# Nanobody variants against a phosphoribosyl-ATP pyrophosphatase

The starting design was a 118-residue nanobody (VHH) modeled against an alphaproteobacterial phosphoribosyl-ATP pyrophosphatase. All structures and binding effects are computed estimates that await experimental confirmation.

Target: MGKPATKPAPKPSKQQDDKKSDLQQELVLQRLYDTVQSRRGTDPSLSHSARLMARGRNKIAQKFGEEAVECLIEAVNGNRKELIGESADVLYHLIVMWVDAGVSPEDVWTELKRREGTSGIAEKAARPKEKLG

Starting design: QVQLVETGGGLVQAGGSLRLSCATSGFTFSRYIEGWYRQAPGKERELVASIWLDGDTDYADSVKGRFTISRDNAKNTISLEMNSLKPDDTAVYYCNIGDMYWDPFGNWGQGTQVTVSS

The two are predicted to dock like this:
């Protein structure tokens, strides 16, 4: 038999949901950055981010390192749920380090995109035959 | 649901000591900070001491050297040992537990009154 009317659920709504989910995921990291930045220099008694930043750069770096080790441990042990939690801890402390240093997530994404373009340059360089003529 | 029960407050003369205790349970945070806060009449609630999941501690300047926060994991309690009390320490003391990243302070207990007479 030919094709039944195989029209599944409308594609636009599914594609829209996927695109919205991606945007909200990106927005979560930016919102976390904005939150931490808004607490820089505020009363340390009112938020943990303000307290951590008031303790200074060495303390921030210490906390990041501790969470990186915890994240590594959970990855090695195959503990998926715990790895998700430790990854969030790593991202939080990385963002605190960025705020303390005046780095934004956009700065980091821009660097990653620059490296992606460099990789594309390397890919172009891998087809040298064009010059043989 | 988070449950917080503060005990140990009372009336004490200046220079005296008190030990506050807080039983915590029912929380679901995987990353949390516990702390003691206080609120004097007409003032905003302020952080007095905090204890991090790894045992690191932090204190408001006004209590540094006089107060000690500690955690007993076997009993699921945190404590605040308060020494060299001053009339300015008079307040209702609250414990709290909250999420480390966003703003931890959603649920508060009844608190325990500490009154320091001169």
């Amino acid at each position: 038999m030919g094709k039944p009317a195989t029209k599944p659920a409308p594609k636009p709504s599914k594609q829209q949901d996927d695109k919205k989910s991606d945007l909200q995921q990106e927005l979560v990291l930016q919102r976390l950055y904005d939150t931490v930045q808004s607490r820089r220099g505020t009363d340390p008694s009112l938020s943990h981010s303000a307290r951590l930043m008031a303790r200074g750069r060495n303390k921030i770096a210490q906390k990041f390192g501790e969470e990186a080790v915890e994240c590594l441990i959970e990855a090695v042990n195959g503990n998926r749920k715990e790895l998700i939690g430790e990854s969030a801890d790593v991202l939080y402390h990385l963002i605190v380090m960025w705020v303390d240093a005046g780095v934004s997530p956009e700065d980091v994404w821009t660097e990653l995109k620059r490296r992606e373009g460099t990789s594309g340059i390397a890919e172009k360089a891998a087809r040298p035959k064009e010059k043989l003529g | 649901q988070v449950q917080l029960v503060e005990t140990g407050g009372g009336l004490v003369q200046a220079g005296g000591s008190l030990r506050l205790s807080c039983a915590t349970s029912g929380f679901t945070f995987s990353r949390y900070i516990e702390g003691w806060y206080r609120q004097a009449p007409g003032k905003e609630r302020e952080l007095v001491a905090s204890i991090w999941l790894d045992g690191d501690t932090d204190y408001a300047d006004s209590v540094k050297g006089r107060f000690t926060i500690s955690r007993d994991n076997a009993k699921n309690t945190i404590s605040l040992e308060m020494n060299s009390l001053k009339p300015d320490d008079t307040a209702v003391y609250y414990c709290n537990i909250g999420d480390m990243y966003w703003d931890p302070f959603g649920n508060w207990g009844q608190g325990t009154q500490v009154t320091v007479s001169s």

Residues are numbered sequentially along each chain, without an antibody scheme. In CDR3, the binder's Y101 lay against target A88, D89 and Y92, W102 against target R31 and L32, and F105 against target L46 and H48. CDR2 set three aspartates, D54, D56 and D58, opposite basic target residues R51, K59 and K63. In CDR1, the binder's own R31 paired with target E86 and D89.

Each variant was compared with the baseline, the best design up to that point, which began as the starting design.

## 1. R31N

R31N was predicted to be neutral for binding. The binder's arginine had formed salt bridges with target E86 and D89, whereas the shorter, uncharged asparagine held no stable contact. Those bridges apparently contributed little net benefit. The baseline was retained.

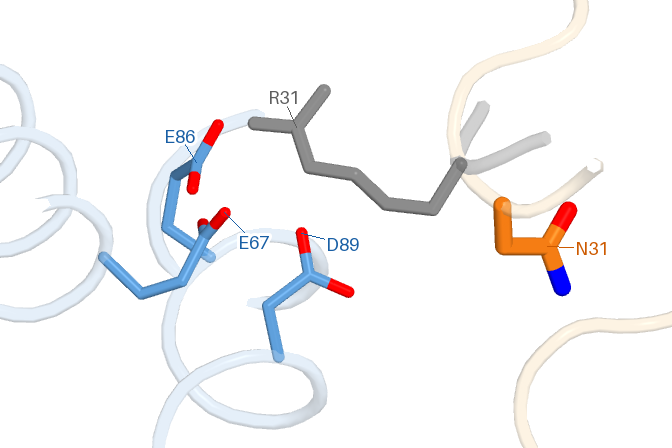
R31N near target E67, E86 and D89, with the old side chain in gray, the new one in orange and target residues in blue. Each close-up shows one of several predicted models, with close polar atoms joined by dashes; some don't hold up in repeat predictions, and the text doesn't count them.

## 2. Y101W

When the binder took on Y101W, the predicted result was a loss of binding. The CDR3 tyrosine had rested against target A88, D89 and Y92 and hydrogen-bonded to both the side chain and backbone of D89. With tryptophan, no reliable pose emerged. The larger ring, which lacks a hydroxyl, may have fitted this site poorly, and the change was dropped.

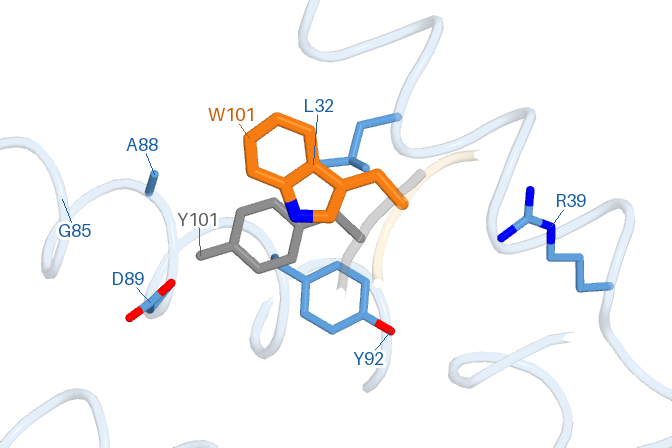
Y101W laid onto the earlier design's pose, near target L32, R39, A88, D89 and Y92.

## 3. Y101W/F105L

The modeling suggested that Y101W/F105L loosened binding relative to the baseline. The binder's F105 had contacted target L46 and H48, but the variant could not be placed with confidence. Because Y101W alone had done the same, the effect of the smaller leucine remained unknown. Neither change was kept.

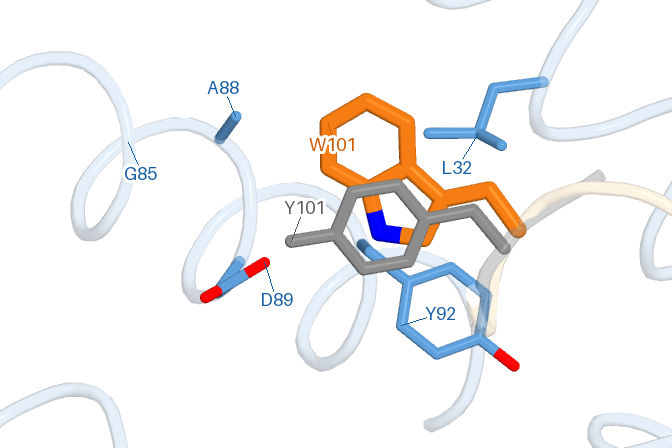
Y101W among target L32, G85, A88, D89 and Y92.

## 4. R31Q/Y101R

With R31Q/Y101R, predicted binding deteriorated. The binding pose was again uncertain, and the baseline stood. Arginine might in principle pair with target D89, but it lacks the aromatic ring that tyrosine laid against A88 and Y92. Since binder position 31 had tolerated asparagine, Y101R was the likelier cause, although it was not tested alone.

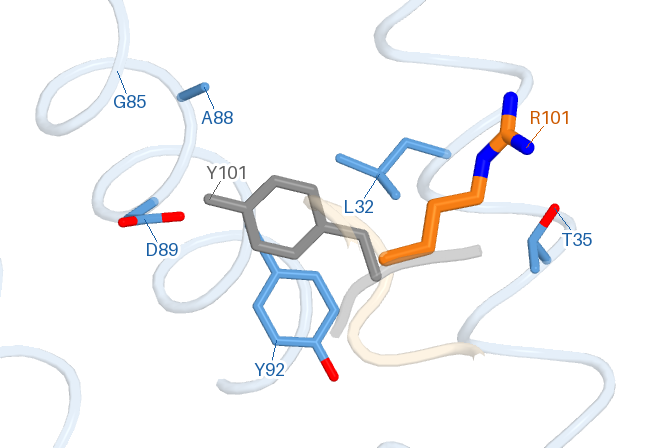
Y101R near target L32, T35, A88, D89 and Y92.

## 5. I33L

I33L left the computed interaction with the target about the same. Isoleucine and leucine both touched target H48 from this CDR1 position, suggesting that the contact was insensitive to where the hydrophobic side chain branched. Isoleucine was retained.

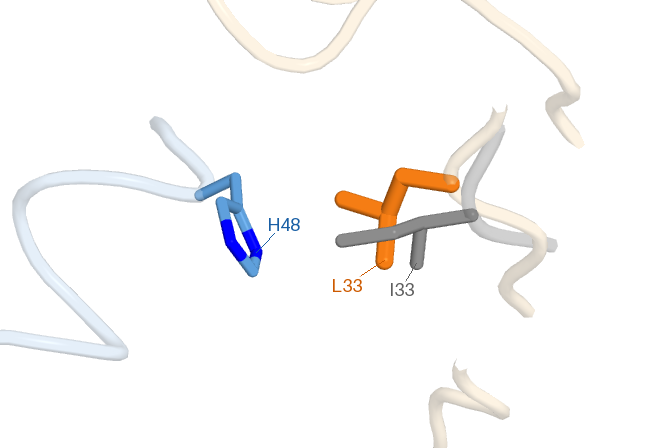
I33L beside target H48.

## 6. D54R

After D54R, the binder showed a gain in predicted affinity. The CDR2 aspartate had formed a salt bridge with target K63 but also sat close to the like-charged E66. Arginine instead formed salt bridges with target E67, E86 and D89 and lay against E70. The charge reversal probably both relieved a repulsion and reached an acidic cluster spanning two helices. This variant became the baseline.

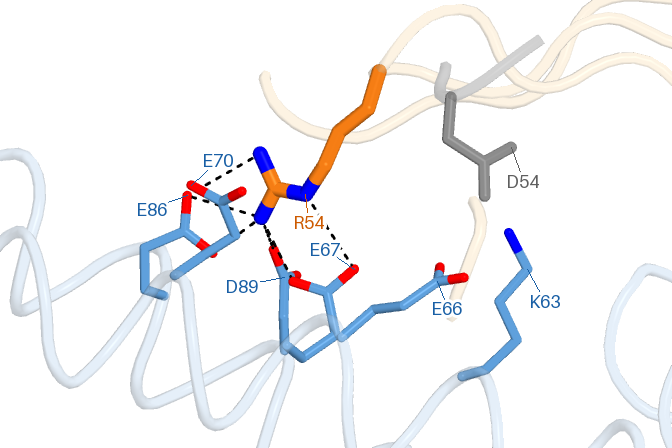
D54R with target K63, E66, E67, E70, E86 and D89.

## 7. I33V/Y101G

I33V/Y101G was predicted to be unfavorable for binding. Valine shortened the binder side chain facing target H48, and glycine removed the ring and hydroxyl that had engaged target A88, D89 and Y92. No dependable pose was found, as with the earlier replacements of Y101, which pointed to the missing tyrosine without isolating it. Both changes were discarded.

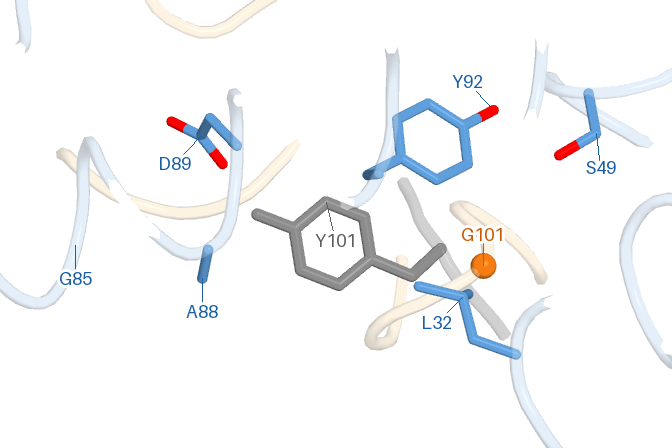
Y101G near target L32, S49, A88, D89 and Y92.

## 8. W52E/P104E

When the binder took on W52E/P104E, the result was an improvement in predicted binding. In CDR2, W52 had leaned on target H48 and K63, whereas glutamate formed a salt bridge with K63, a charge pairing like the one given up with D54. In CDR3, P104 had only grazed target R39, L46 and S47, and its replacement made no lasting contact.

Elsewhere, binder L47 took over from Y37 against target S45, Y101 gained a hydrogen bond to the backbone of target A88, and F105 lost a backbone hydrogen bond to target L46 and its contact with S47. The new salt bridge was a plausible contributor, but the two changes were not separated. Both were carried forward.

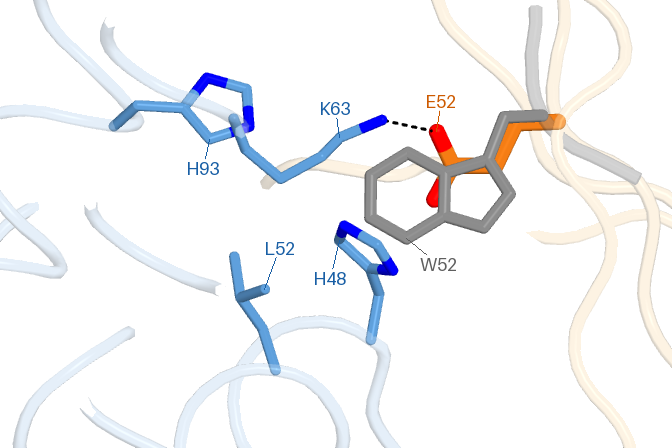
W52E with target H48, L52, K63 and H93.

## 9. D99N/M100Y

The modeled complex suggested that D99N/M100Y loosened binding. Binder position 99 had no consistent target contact in either form, and tyrosine at 100 met the same target H48 and Y92 as methionine had. The losses lay elsewhere: binder I33 left target H48, F105 left target L46, and L47 lost its backbone hydrogen bond to target S45. The pair may have disturbed how CDR3 was seated, and it was not adopted.

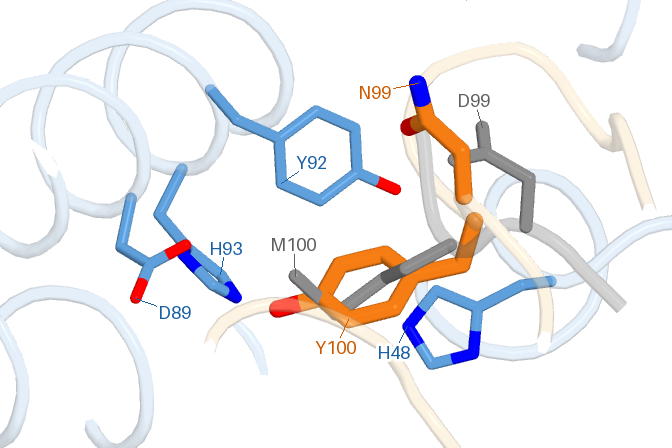
D99N/M100Y with target H48, D89, Y92 and H93.

## 10. E52Y/R54G

With E52Y/R54G, predicted binding deteriorated sharply. Binder Y52 touched and hydrogen-bonded to target H48 but gave up the salt bridge to K63, while G54 had no side chain to reach target E67, E70 or E86. The pose shifted, and binder L47 lost its hydrogen bond to target S45. Removing two charged anchors together probably explained the size of the loss. The baseline was unchanged.

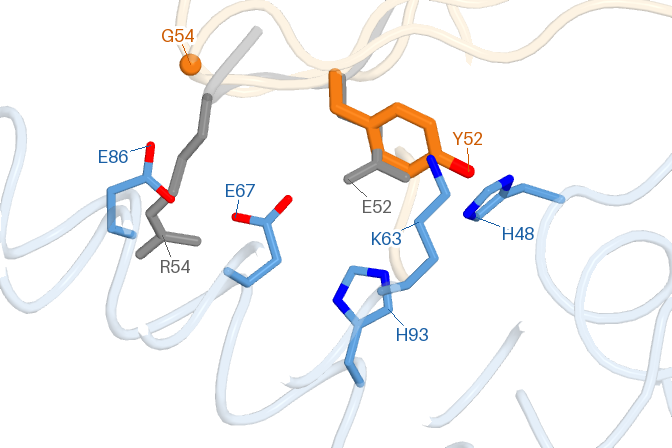
E52Y/R54G, with the old binder laid onto the new pose, near target H48, K63, E67, E86 and H93.

## 11. G98S/D99N

G98S/D99N strengthened the computed interaction with the target. Neither CDR3 position held a stable target contact before or after, so contacts did not explain the gain. Replacing a flexible glycine or removing a negative charge may have influenced the loop's shape. The pair entered the baseline.

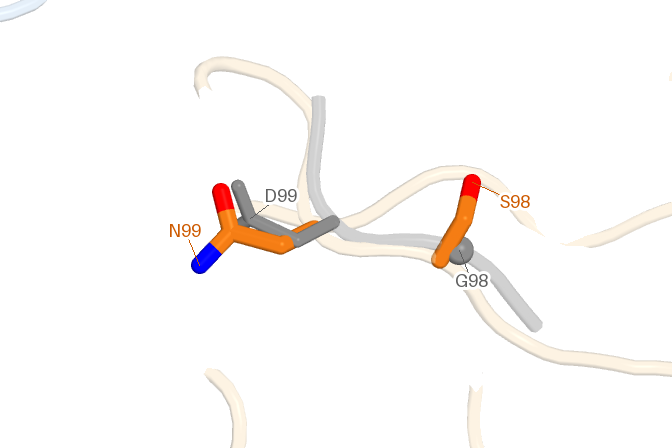
G98S/D99N, with no target residue close enough to be drawn.

## 12. L53S/R54K

After L53S/R54K, the binder showed a gain in predicted affinity over the baseline. Lysine kept the salt bridges that arginine had been making with target E67, E70, E86 and D89, though it no longer packed against E70. Binder position 53 stayed clear of the target, and binder M100 lost its contact with target Y92. Either basic residue seemed to suit the acidic cluster, and the contacts offered no clear reason for the gain. Both changes were kept.

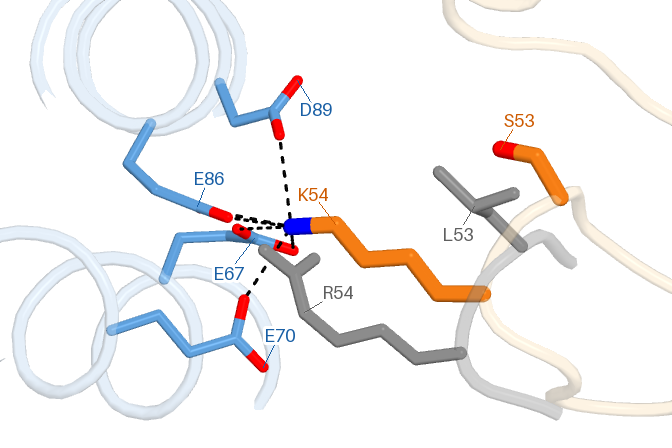
L53S/R54K with target E67, E70, E86 and D89.

## 13. I33V

I33V alone was predicted to be neutral for binding. The smaller valine still reached target H48, and binder M100 regained contact with target Y92. This tolerance supported the inference that Y101G had driven the loss in variant 7. The baseline kept isoleucine.

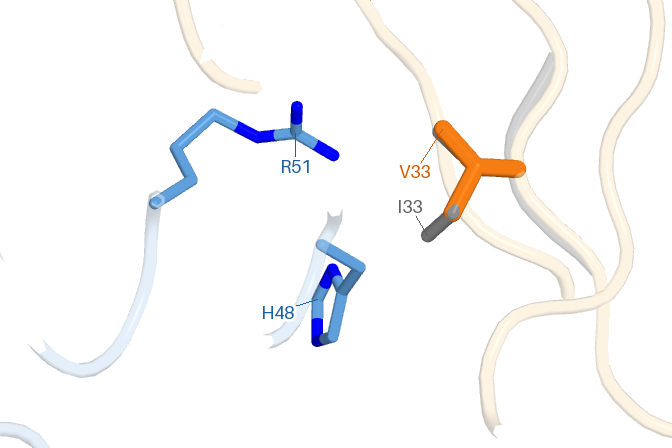
I33V near target H48 and R51.

## 14. M100Y

When the binder took on M100Y by itself, predicted binding improved. In this baseline, methionine touched only target H48. Tyrosine lay against H48, Y92 and H93, hydrogen-bonded to H93 and made a backbone hydrogen bond to H48. Its ring and hydroxyl appeared to suit this polar, aromatic patch, even though binder Y101 lost its bond to the backbone of target D89 and binder R31 came near the like-charged target K63.

The same tyrosine had been part of the loss in variant 9, so its benefit probably depended on the intervening changes at binder positions 53, 54 or 98. This variant became the baseline.

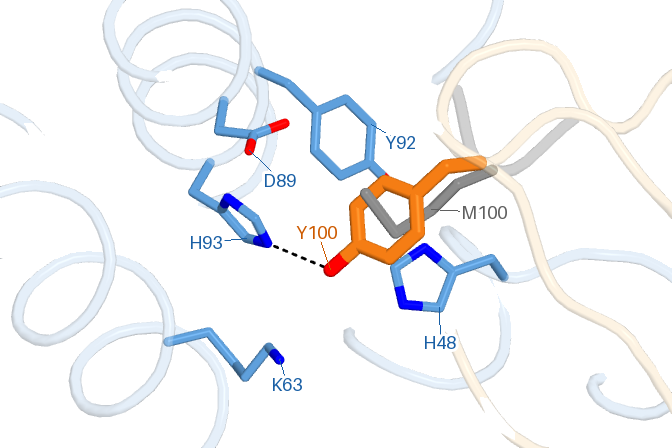
M100Y with target H48, K63, D89, Y92 and H93.

## 15. D103L

The modeled complex suggested that D103L greatly loosened binding. The CDR3 aspartate had formed a salt bridge with target R39 and hydrogen bonds to S47 and the backbone of H48. Leucine, whose side chain can make none of these, merely rested against S47. Rearranged hydrogen bonds at binder Y100 and Y101 apparently did not compensate, and the change was rejected.

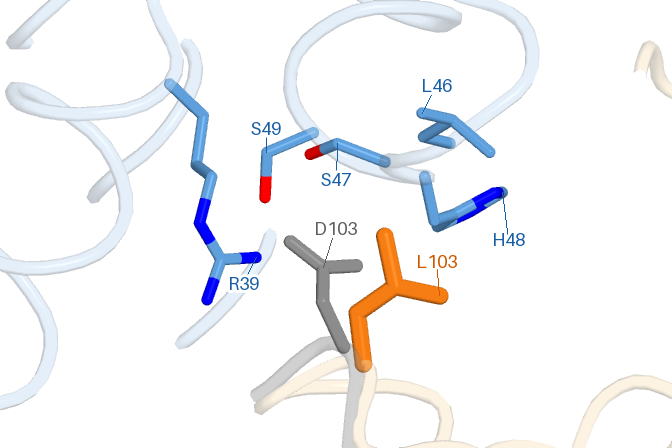
D103L with target R39, L46, S47, H48 and S49.

## 16. I33S/D103N

With I33S/D103N, predicted binding deteriorated severely. Serine lost the contact with target H48. Asparagine, although close to aspartate in shape, kept only its packing against target S47, losing the salt bridge and both hydrogen bonds. Binder L47 and Y100 also lost backbone hydrogen bonds to the target. The resemblance to D103L suggested that the negative charge mattered, though I33S may have shared responsibility. Neither change was kept.

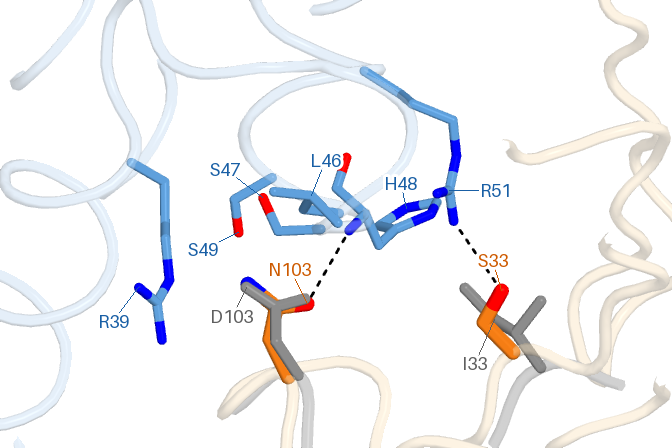
I33S/D103N with target R39, S47, H48 and R51.

## Final design and target preferences

Variant 14 was the best design overall, with a confidently modeled interface and far better predicted binding than the start. It carried W52E, L53S, D54K, G98S, D99N, M100Y and P104E.

Final design: QVQLVETGGGLVQAGGSLRLSCATSGFTFSRYIEGWYRQAPGKERELVASIESKGDTDYADSVKGRFTISRDNAKNTISLEMNSLKPDDTAVYYCNISNYYWDEFGNWGQGTQVTVSS

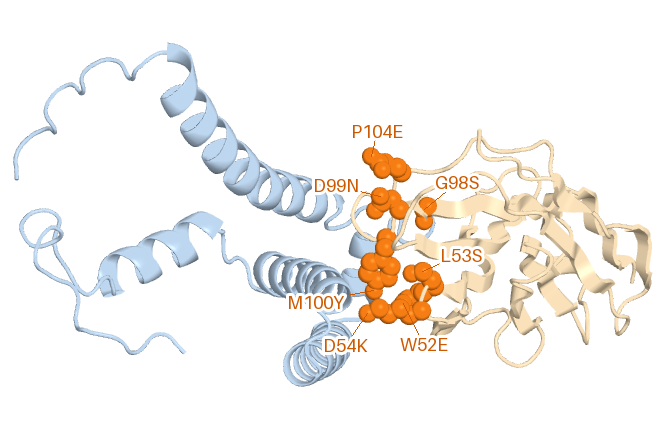
The final complex, with the target in pale blue, the binder in pale orange and the side chains that differ from the start as orange spheres.

The predictions favored a CDR3 that combined aromatic packing with an acidic anchor. Binder Y101 belonged against target A88, D89 and Y92, and every variant that replaced it lost a reliable pose. Binder D103 tied together target R39, S47 and H48, and both variants that removed its charge fared far worse. Tyrosine at binder position 100 suited target H48, Y92 and H93, but helped only in the later background. Binder W102 covered target V28, R31, L32 and T35, although it was never varied.

In CDR2, the predictions favored matching charge locally: lysine or arginine at binder position 54 for target E67, E70, E86 and D89, and glutamate at 52 for target K63, the latter supported only by paired changes. Binder position 33 accepted isoleucine, leucine or valine against target H48, and position 31 gave up its salt bridges at no evident cost in the starting design. The modeling argued against replacing Y101, neutralizing D103, placing an acid at 54, or stripping the charges from 52 and 54 together.